Interviewer: How does a binder grip a helical surface where exposed aromatic and aliphatic side chains lie among small hydroxyl groups, with acids at the edges? That is the problem posed by this site on UPF0147 protein DRN63_01755.

The target sequence is: MVEVKELEEAIKNLSQILEDRTVPRNIKEAVERAKNALEDESKELKVRIDAAIHALEEVSNDPNMPIYTRTQIWSIVSLLESI

The starting minibinder is: MRRRGRGSDREKERRIRELQRKLRKALHFFLFVHRLRRLVLIRYKKVVRENGPISPDAIELKKLAKELQEIEDFIQDIIYKLDKEKRELEEELQ

This is the structural model for those sequences.
């Protein structure tokens, strides 16, 4: 059972990035993959979290990522690691 | 309108450089606090594994992590406002 407020918070935070018009498309695509991984209830929580972190790390060094978005992604990864 | 446009563009470019300088400093401070919080959370996970989530050490580590998160949120708000202004100015120069 998942009573994890942290999971819901991570999904909310990812959605905020997707709604931010200043974020480049390739970064939004990675964020959407991370969100979809977290929402895939057909898999165990650890698998969902690992897939989401992997997707976010693929773009973590992109120089075109806005600085604010970079801080958001670091915070989300840390939140996911706390679960 | 060459003269008006060039003077305004120079002022925007100067402000952008100022914002970039402030953003770099804020980002460095954010990273410092963020790394501290990660270390606290790593220790928290170890203590929870060994002593349980309601042990005194686990409670104190979780509280510290929350306080660091609040500092990160404050810095992140500053970064949001500065980054937004910088990007708007950059868009105006295109």
């Amino acid at each position: 059972m998942v009573e994890v407020k942290e999971l819901e918070e991570a999904i909310k935070n990812l959605s905020q990035i997707l709604e931010d018009r200043t974020v480049p498309r390739n970064i939004k695509e990675a964020v959407e993959r991370a969100k979809n991984a977290l929402e895939d209830e057909s898999k165990e929580l650890k698998v969902r979290i690992d897939a989401a972190i992997h997707a976010l790390e693929e773009v973590s060094n992109d120089p075109n990522m806005p600085i604010y978005t970079r801080t958001q992604i670091w915070s989300i990864v840390s939140l996911l690691e706390s679960i | 309108m060459r003269r008006r446009g060039r003077g305004s563009d120079r002022e925007k470019e100067r402000r952008i450089r100022e914002l970039q300088r402030k953003l770099r400093k804020a980002l460095h401070f954010f990273l410092f606090v963020h790394r501290l919080r990660r270390l606290v959370l790593i220790r928290y996970k170890k203590v929870v594994r060994e002593n349980g989530p309601i042990s005194p050490d686990a409670i104190e580590l979780k509280k510290l992590a929350k306080e660091l998160q609040e500092i990160e949120d404050f810095i992140q708000d500053i970064i949001y406002k500065l980054d937004k202004e910088k990007r708007e100015l950059e868009e105006e120069l295109q």

Designer: It has to cover the greasy groups without leaving polar ones stranded away from water. The structures here are computed, and each substitution's effect is inferred from a prediction of the interface rather than measured.

Interviewer: The first mutant has L to D at position 23, L to I at 27, R to F at 37 and R to H at 87. In the binder's first helix, both leucines rest on target I67 and R37 grazes target S75 and S78. In its second, R87 lies against target T22 and P66. Does this enhance binding?

Designer: No, predicted binding falls sharply, and no reliable bound arrangement emerges. A charge beside target I67 is a plausible cause, but the four substitutions cannot be separated.

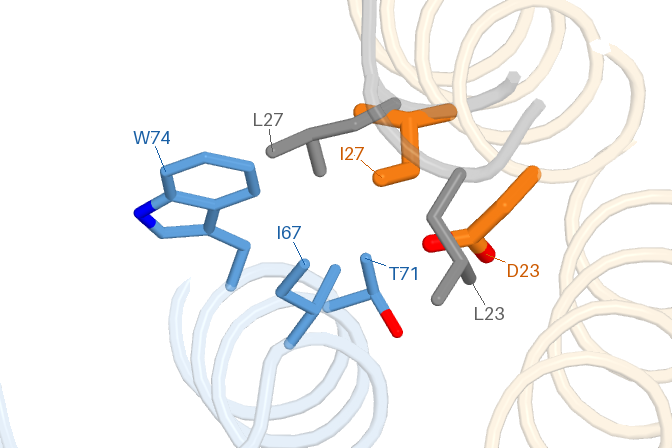
L to I at position 27 and L to D at 23 near target I67, T71 and W74, with old side chains gray, new ones orange and target residues blue. In every panel, a dashed line is a polar contact in that particular model; the discussion ignores those that don't recur across predictions.

Interviewer: Consider D to L at position 83, where the second helix brushes target P66, I67 and Y68. Does it raise, lower or preserve binding?

Designer: It greatly lowers predicted binding, leaving the binder's placement uncertain. Leucine might seem suited to such neighbors, and the aspartate's faint contacts do not explain the loss.

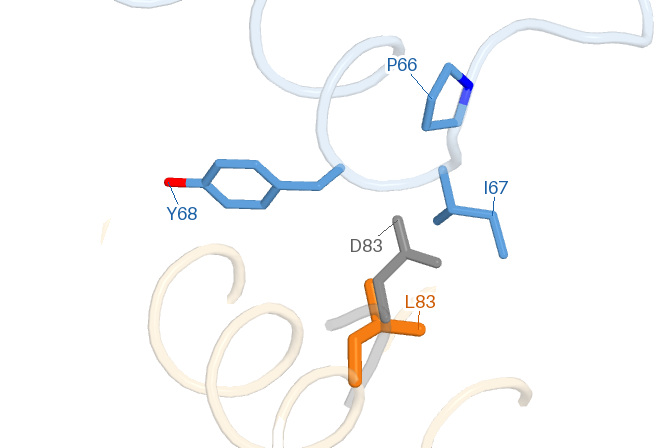
D to L at position 83, with target P66, I67 and Y68.

Interviewer: Binder F30, in the first helix, presses on target T71. Would F to I at position 30 count as affinity maturation?

Designer: No, it severely erodes predicted affinity, with no dependable docking. A shorter, branched side chain probably cannot fill the space the flat ring occupies.

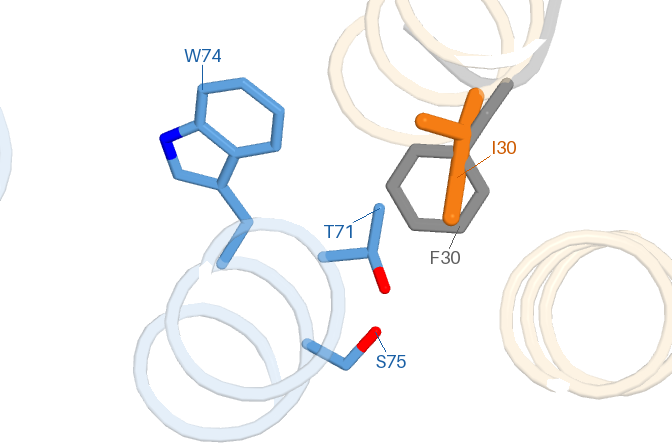
F to I at position 30, laid onto the earlier design's pose, with target T71, W74 and S75.

Interviewer: What happens with H to V at position 28 and H to F at 34? Both are in the first helix, where H28 has no lasting target contact, while H34 leans on target W74 and hydrogen bonds to target S78.

Designer: Binding is predicted to go up, and this becomes the working design. V28 stays clear of the target, and F34 lies against target W74 and S78 without the hydrogen bond. A greasier ring may suit the tryptophan better, though V28 could also contribute.

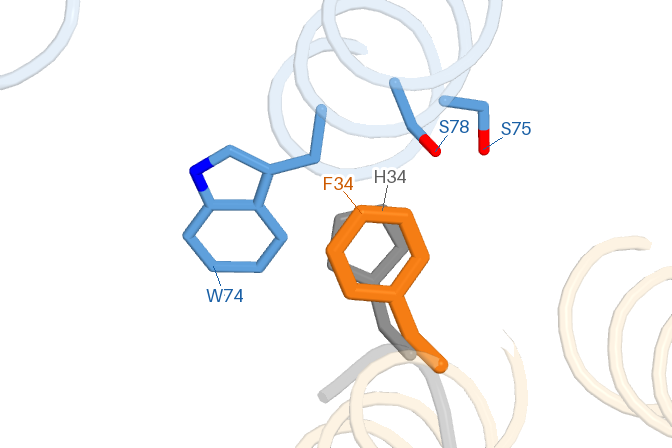
H to F at position 34, with target W74, S75 and S78.

Interviewer: In the second helix, Q76 sits against target Y68 and T71, hydrogen bonding to the threonine. Does Q to E at position 76 make a poorer binder than the working design?

Designer: Yes, a far poorer one in the prediction, with no trustworthy pose. Glutamate keeps the shape but cannot donate a hydrogen bond, and partly burying its charge is probably costly.

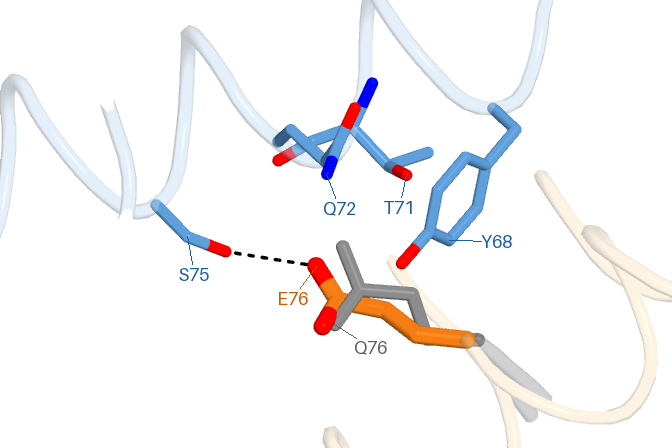
Q to E at position 76, with target Y68, T71, Q72 and S75.

Interviewer: Now pair Q to E at position 76 with R to K at 87, whose arginine touches target T22 and P66. Does that enhance binding?

Designer: No, modelled binding again drops steeply and the pose is unresolved. The glutamate does that alone, so this says little about the lysine.

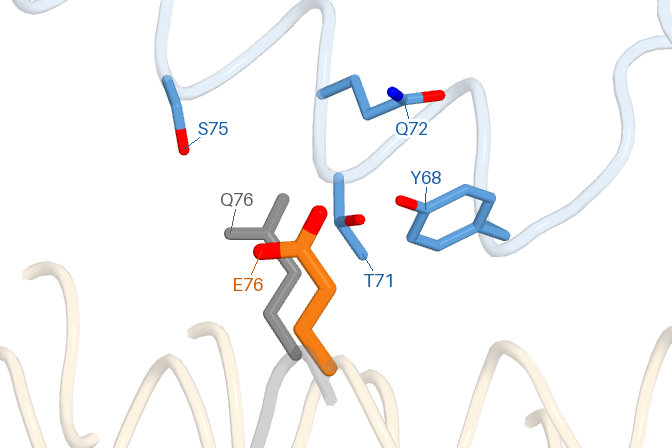
Q to E at position 76 in the double mutant, with target Y68, T71, Q72 and S75.

Interviewer: Consider F to L at position 30, L to K at 31, R to G at 37 and I to L at 79. F30 now touches target T71 and W74, L31 meets target W74, R37 skims target S78, and I79 in the second helix covers target I67 and Y68. Is binding raised, lowered or preserved?

Designer: It is predicted to be much lower, with no credible complex to inspect. Losing the ring at 30 and putting flexible glycine in a helix are both suspects, but neither is isolated.

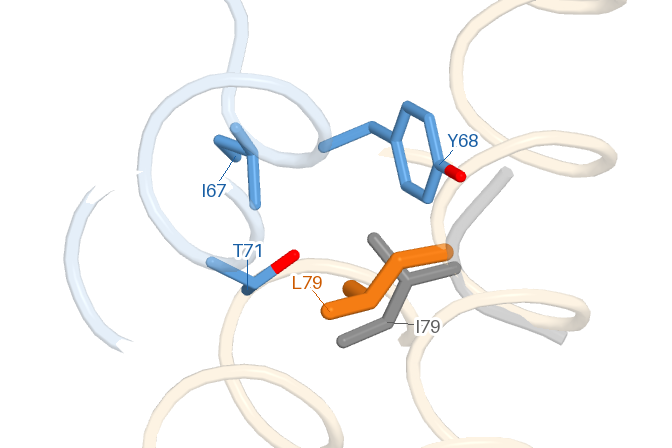
I to L at position 79, laid onto the earlier design's pose, with target I67, Y68 and T71.

Interviewer: Binder Y80, in the second helix, rests on target Y68. Would Y to K at position 80 mature affinity?

Designer: No, predicted affinity stays about flat, and the working design keeps tyrosine. Lysine still lies against target Y68, suggesting that its hydrocarbon stem can stand in for the ring.

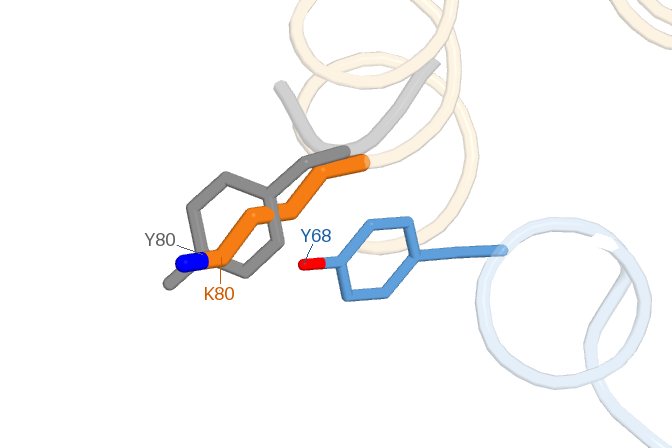
Y to K at position 80, with target Y68.

Interviewer: What happens with I to T at position 71 and K to E at 86, two second-helix residues without steady target contact?

Designer: Predicted binding stays roughly put. The new side chains do not engage the target either, which probably explains it, and neither is kept.

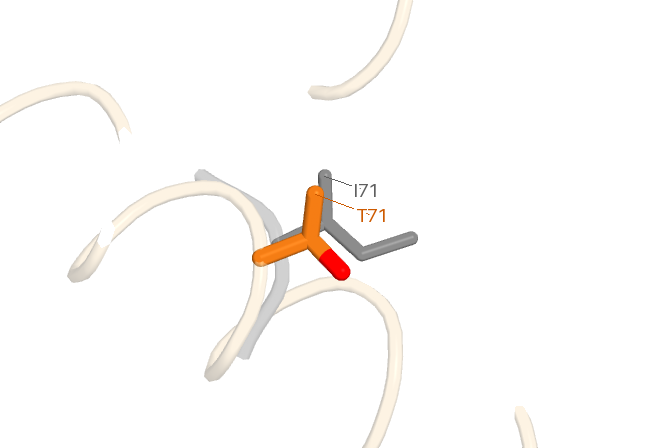
I to T at binder position 71, with no target residue close enough to draw.

Interviewer: Take L to M at position 23, F to P at 29, Y to H at 44 and R to K at 87. L23 touches target I67 and R87 touches target T22 and P66, while F29 and Y44 in the first helix have no regular target partner. Is this a poorer binder?

Designer: No, it is a better one by prediction, and all four substitutions enter the working design. K87 forms a salt bridge with target D20 and hydrogen bonds to target T22. M23 stays on target I67, which binder R24 now reaches and binder I79 leaves. P29 and H44 remain off the interface. The lysine's polar pairing is an attractive explanation, but the credit belongs to the set, and proline normally strains a helix.

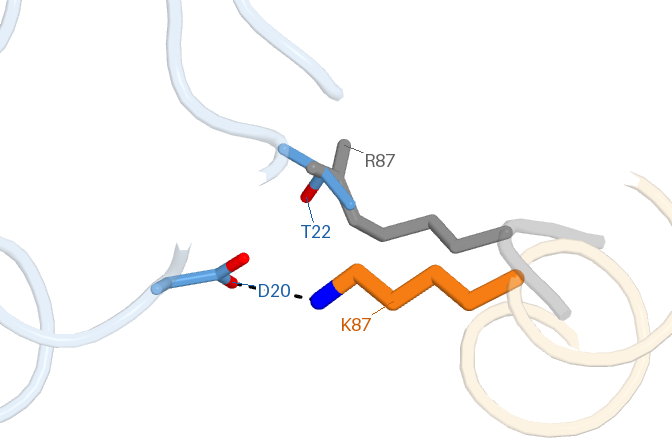
R to K at position 87, with the old binder laid onto the new pose beside target D20 and T22.

Interviewer: Does F to V at position 30, replacing the ring against target T71 and W74, enhance binding?

Designer: No, it greatly reduces computed binding. Valine only just reaches target T71 and loses W74. As with isoleucine, the likely trouble is too little reach and flat surface.

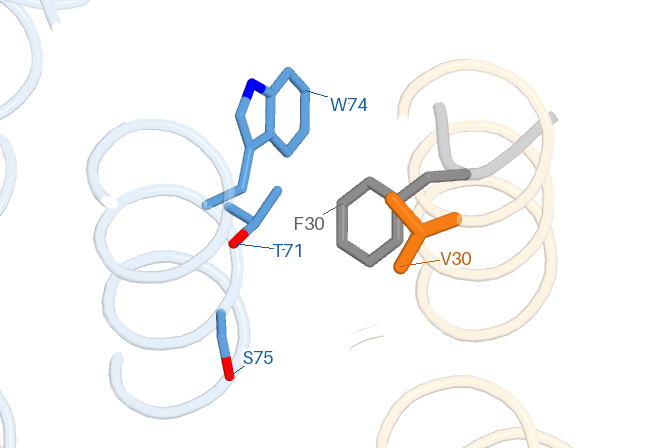
F to V at position 30, with target T71, W74 and S75.

Interviewer: Consider L to E at position 31, where the first-helix leucine lies on target W74. Does it raise, lower or preserve binding?

Designer: It raises predicted binding and joins the working design. Glutamate still lies along the tryptophan, while binder R38 settles against target E81 and binder R37 loses a hydrogen bond to target S78. Perhaps the glutamate's stem supplies enough contact while its charged tip stays in water, offsetting this helix's many positive charges.

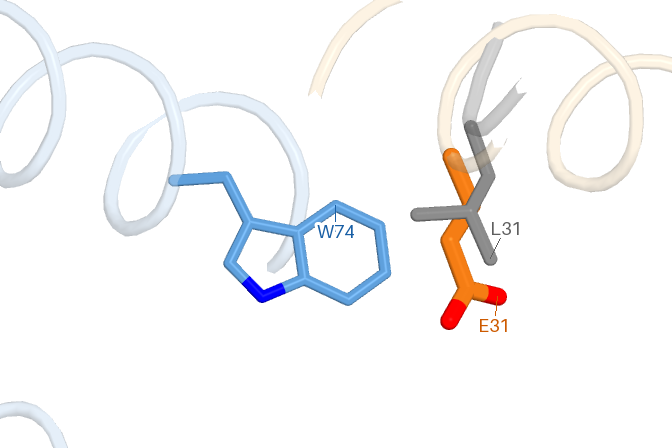
L to E at position 31, with target W74.

Interviewer: Binder Q76 still touches target Y68 and hydrogen bonds to target T71. Would Q to E at position 76 mature affinity in this background?

Designer: No, it erodes predicted affinity, though this time a pose holds. Glutamate touches both residues but hydrogen bonds to target S75 instead, and binder R37 regains its bond to target S78. Those bonds apparently do not repay the cost of a charge here.

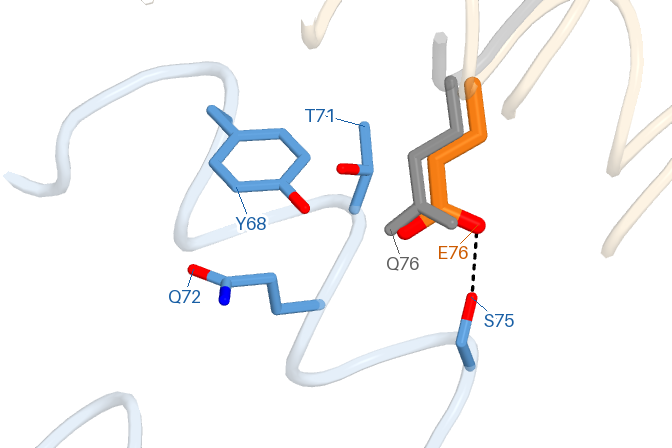
Q to E at position 76, with target Y68, T71, Q72 and S75.

Interviewer: What happens with E to I at position 31 and D to F at 83? The old residues rest on target W74 and Y68, respectively.

Designer: Binding is expected to go far down. Both contacts survive and binder R37 bonds to target S78, but K87 loses its salt bridge to target D20 and hydrogen bond to target T22, and R38 no longer nestles against target E81. Bulk at 83 may disturb the lysine one turn away. That would fit the earlier leucine result, although position 31 changes too.

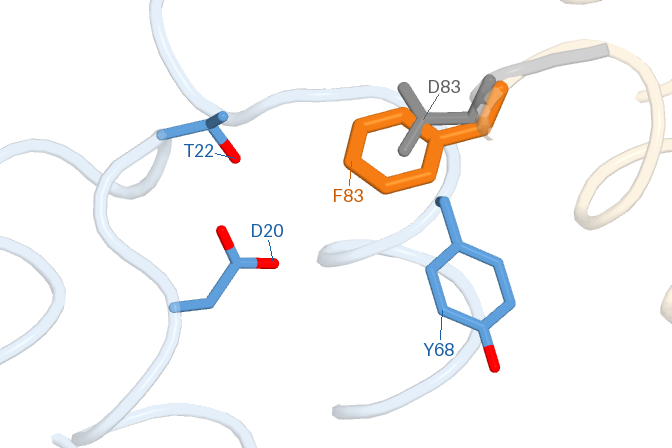
D to F at position 83, with target D20, T22 and Y68.

Interviewer: Binder R35, in the first helix, only grazes target W74. Does R to L at position 35 give a poorer binder?

Designer: Yes, it is predicted to be poorer. Leucine makes no lasting target contact. Binder L27 slips off target W74 and R38 loses its packing against target E81, although R37 bonds to target S78. The arginine may help indirectly by positioning its neighbors.

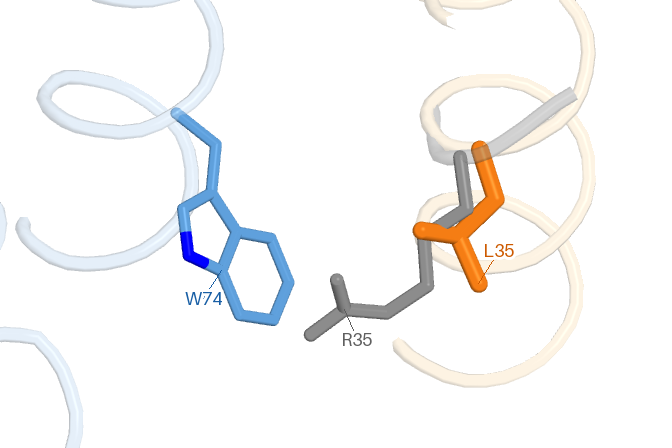
R to L at position 35, with target W74.

Interviewer: Does F to A at position 32, a first-helix site with no stable target contact, enhance binding?

Designer: No, modelled binding is essentially unaltered, and F32 stays. Alanine does not engage the target either, so this ring seems dispensable for the interface.

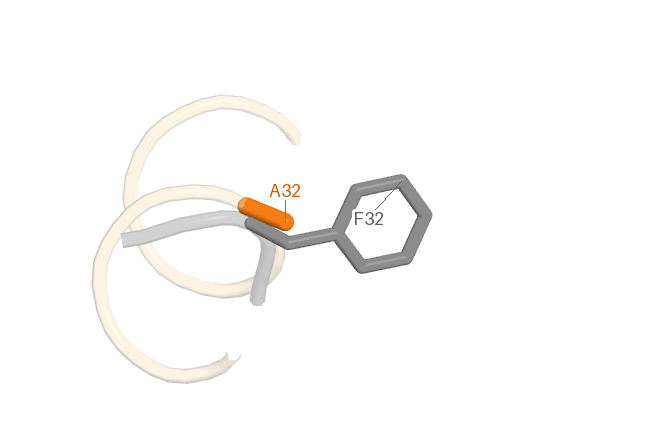
F to A at position 32, with no target residue close enough to draw.

Interviewer: Consider L to I at position 27 and Q to M at 76. L27 touches target I67, R70 and W74, while Q76 meets target Y68 and hydrogen bonds to target T71. Is binding raised, lowered or preserved?

Designer: Lowered, according to the prediction, despite wider contact. Binder I27 and I79 both pick up target T71, and M76 adds target Q72 and S75. The missing hydrogen bond may outweigh that, or isoleucine may suit the helix less well.

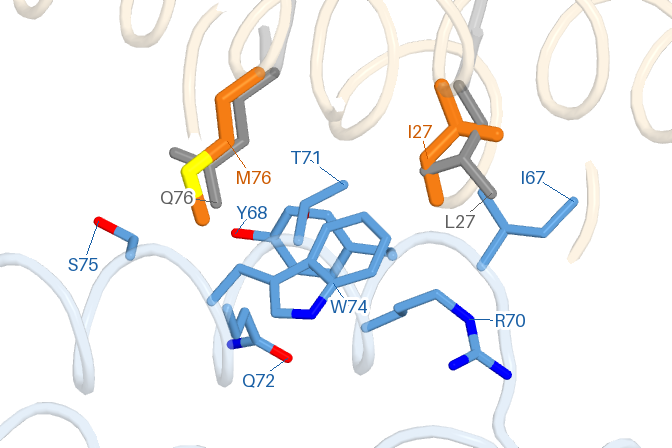
L to I at position 27 and Q to M at 76, with target I67, Y68, R70, T71, Q72, W74 and S75.

Interviewer: What happens with Q to F at position 20, L to F at 27, F to Y at 30 and R to H at 38, all in the first helix? Q20 brushes target I67, L27 covers target I67, R70 and W74, F30 meets target T71 and W74, and R38 forms salt bridges with target E57 and E81.

Designer: Predicted binding goes down a long way. F20 and F27 find nonpolar contacts, but Y30 loses target W74, H38 merely skims target S78 and E81, and binder K45 loses a hydrogen bond to the backbone of target E81. The vanished salt bridges and the altered ring at 30 are both plausible causes.

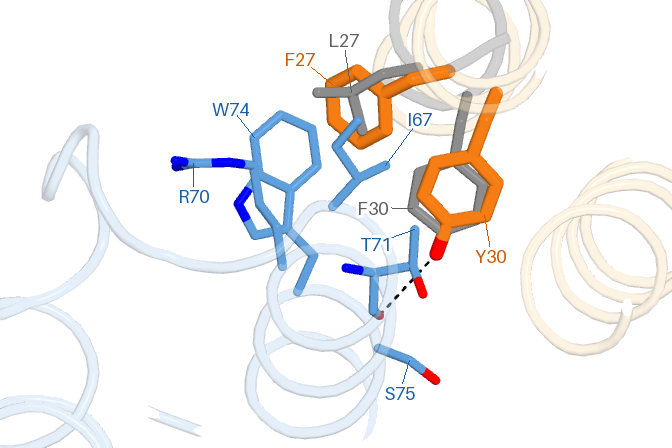
L to F at position 27 and F to Y at 30, with target I67, R70, T71, W74 and S75.

Interviewer: Binder E72, in the second helix, has no steady target contact. Would E to M at position 72 mature affinity?

Designer: Yes, predicted affinity improves, and the substitution is kept. Methionine lightly touches target W74, S75 and S78. Meanwhile binder E31 gains a hydrogen bond to target W74, and F34 gains contact with target V77 and S78. Replacing a charge with a flexible nonpolar chain may let these neighbors seat more closely, although L27 loses target W74.

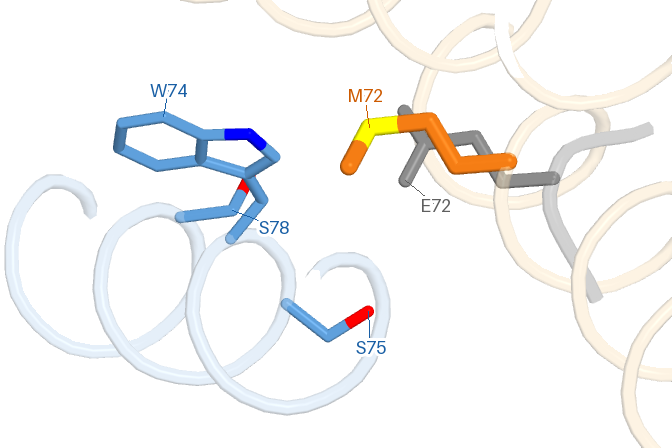
E to M at position 72, with target W74, S75 and S78.

Interviewer: Which design comes out best overall?

Designer: That one, which is predicted to bind far better than the start and has a confidently modelled interface. It carries M23, V28, P29, E31, F34, H44, M72 and K87.

Its sequence is: MRRRGRGSDREKERRIRELQRKMRKALVPFEFVFRLRRLVLIRHKKVVRENGPISPDAIELKKLAKELQEIMDFIQDIIYKLDKEKKELEEELQ

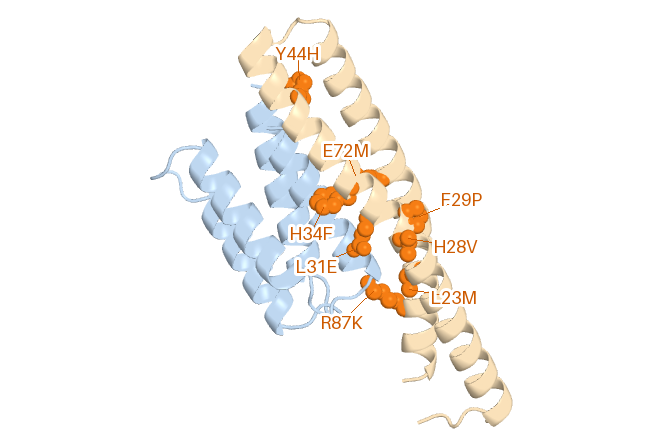
The whole final complex, with the target pale blue, the binder pale orange and side chains that differ from the start as orange spheres.

Interviewer: So what does this target want from a binder?

Designer: The predictions favor a nonpolar center, with phenylalanine at binder position 30 over target T71 and W74, and another at 34 over target W74, V77 and S78. Nonpolar chains at 23 and 27 cover target I67, while 79 and 80 cover target Y68, with lysine tolerated at 80. Beside target W74, glutamate is preferred to leucine at 31, and methionine to glutamate at 72.

They also favor matched polar partners: neutral glutamine at 76 for target T71, arginine at 38 for target E57 and E81, and lysine at 87 for target D20 and T22. In the final model, binder R37 and Q69 also hydrogen bond to target S78.

They disfavor smaller branched residues at 30, glutamate at 76, and greasy replacements for D83 or R35, even though those two make only modest contact. Extra nonpolar contact is no guarantee of better predicted binding, especially when a hydrogen bond or salt bridge is lost along the way.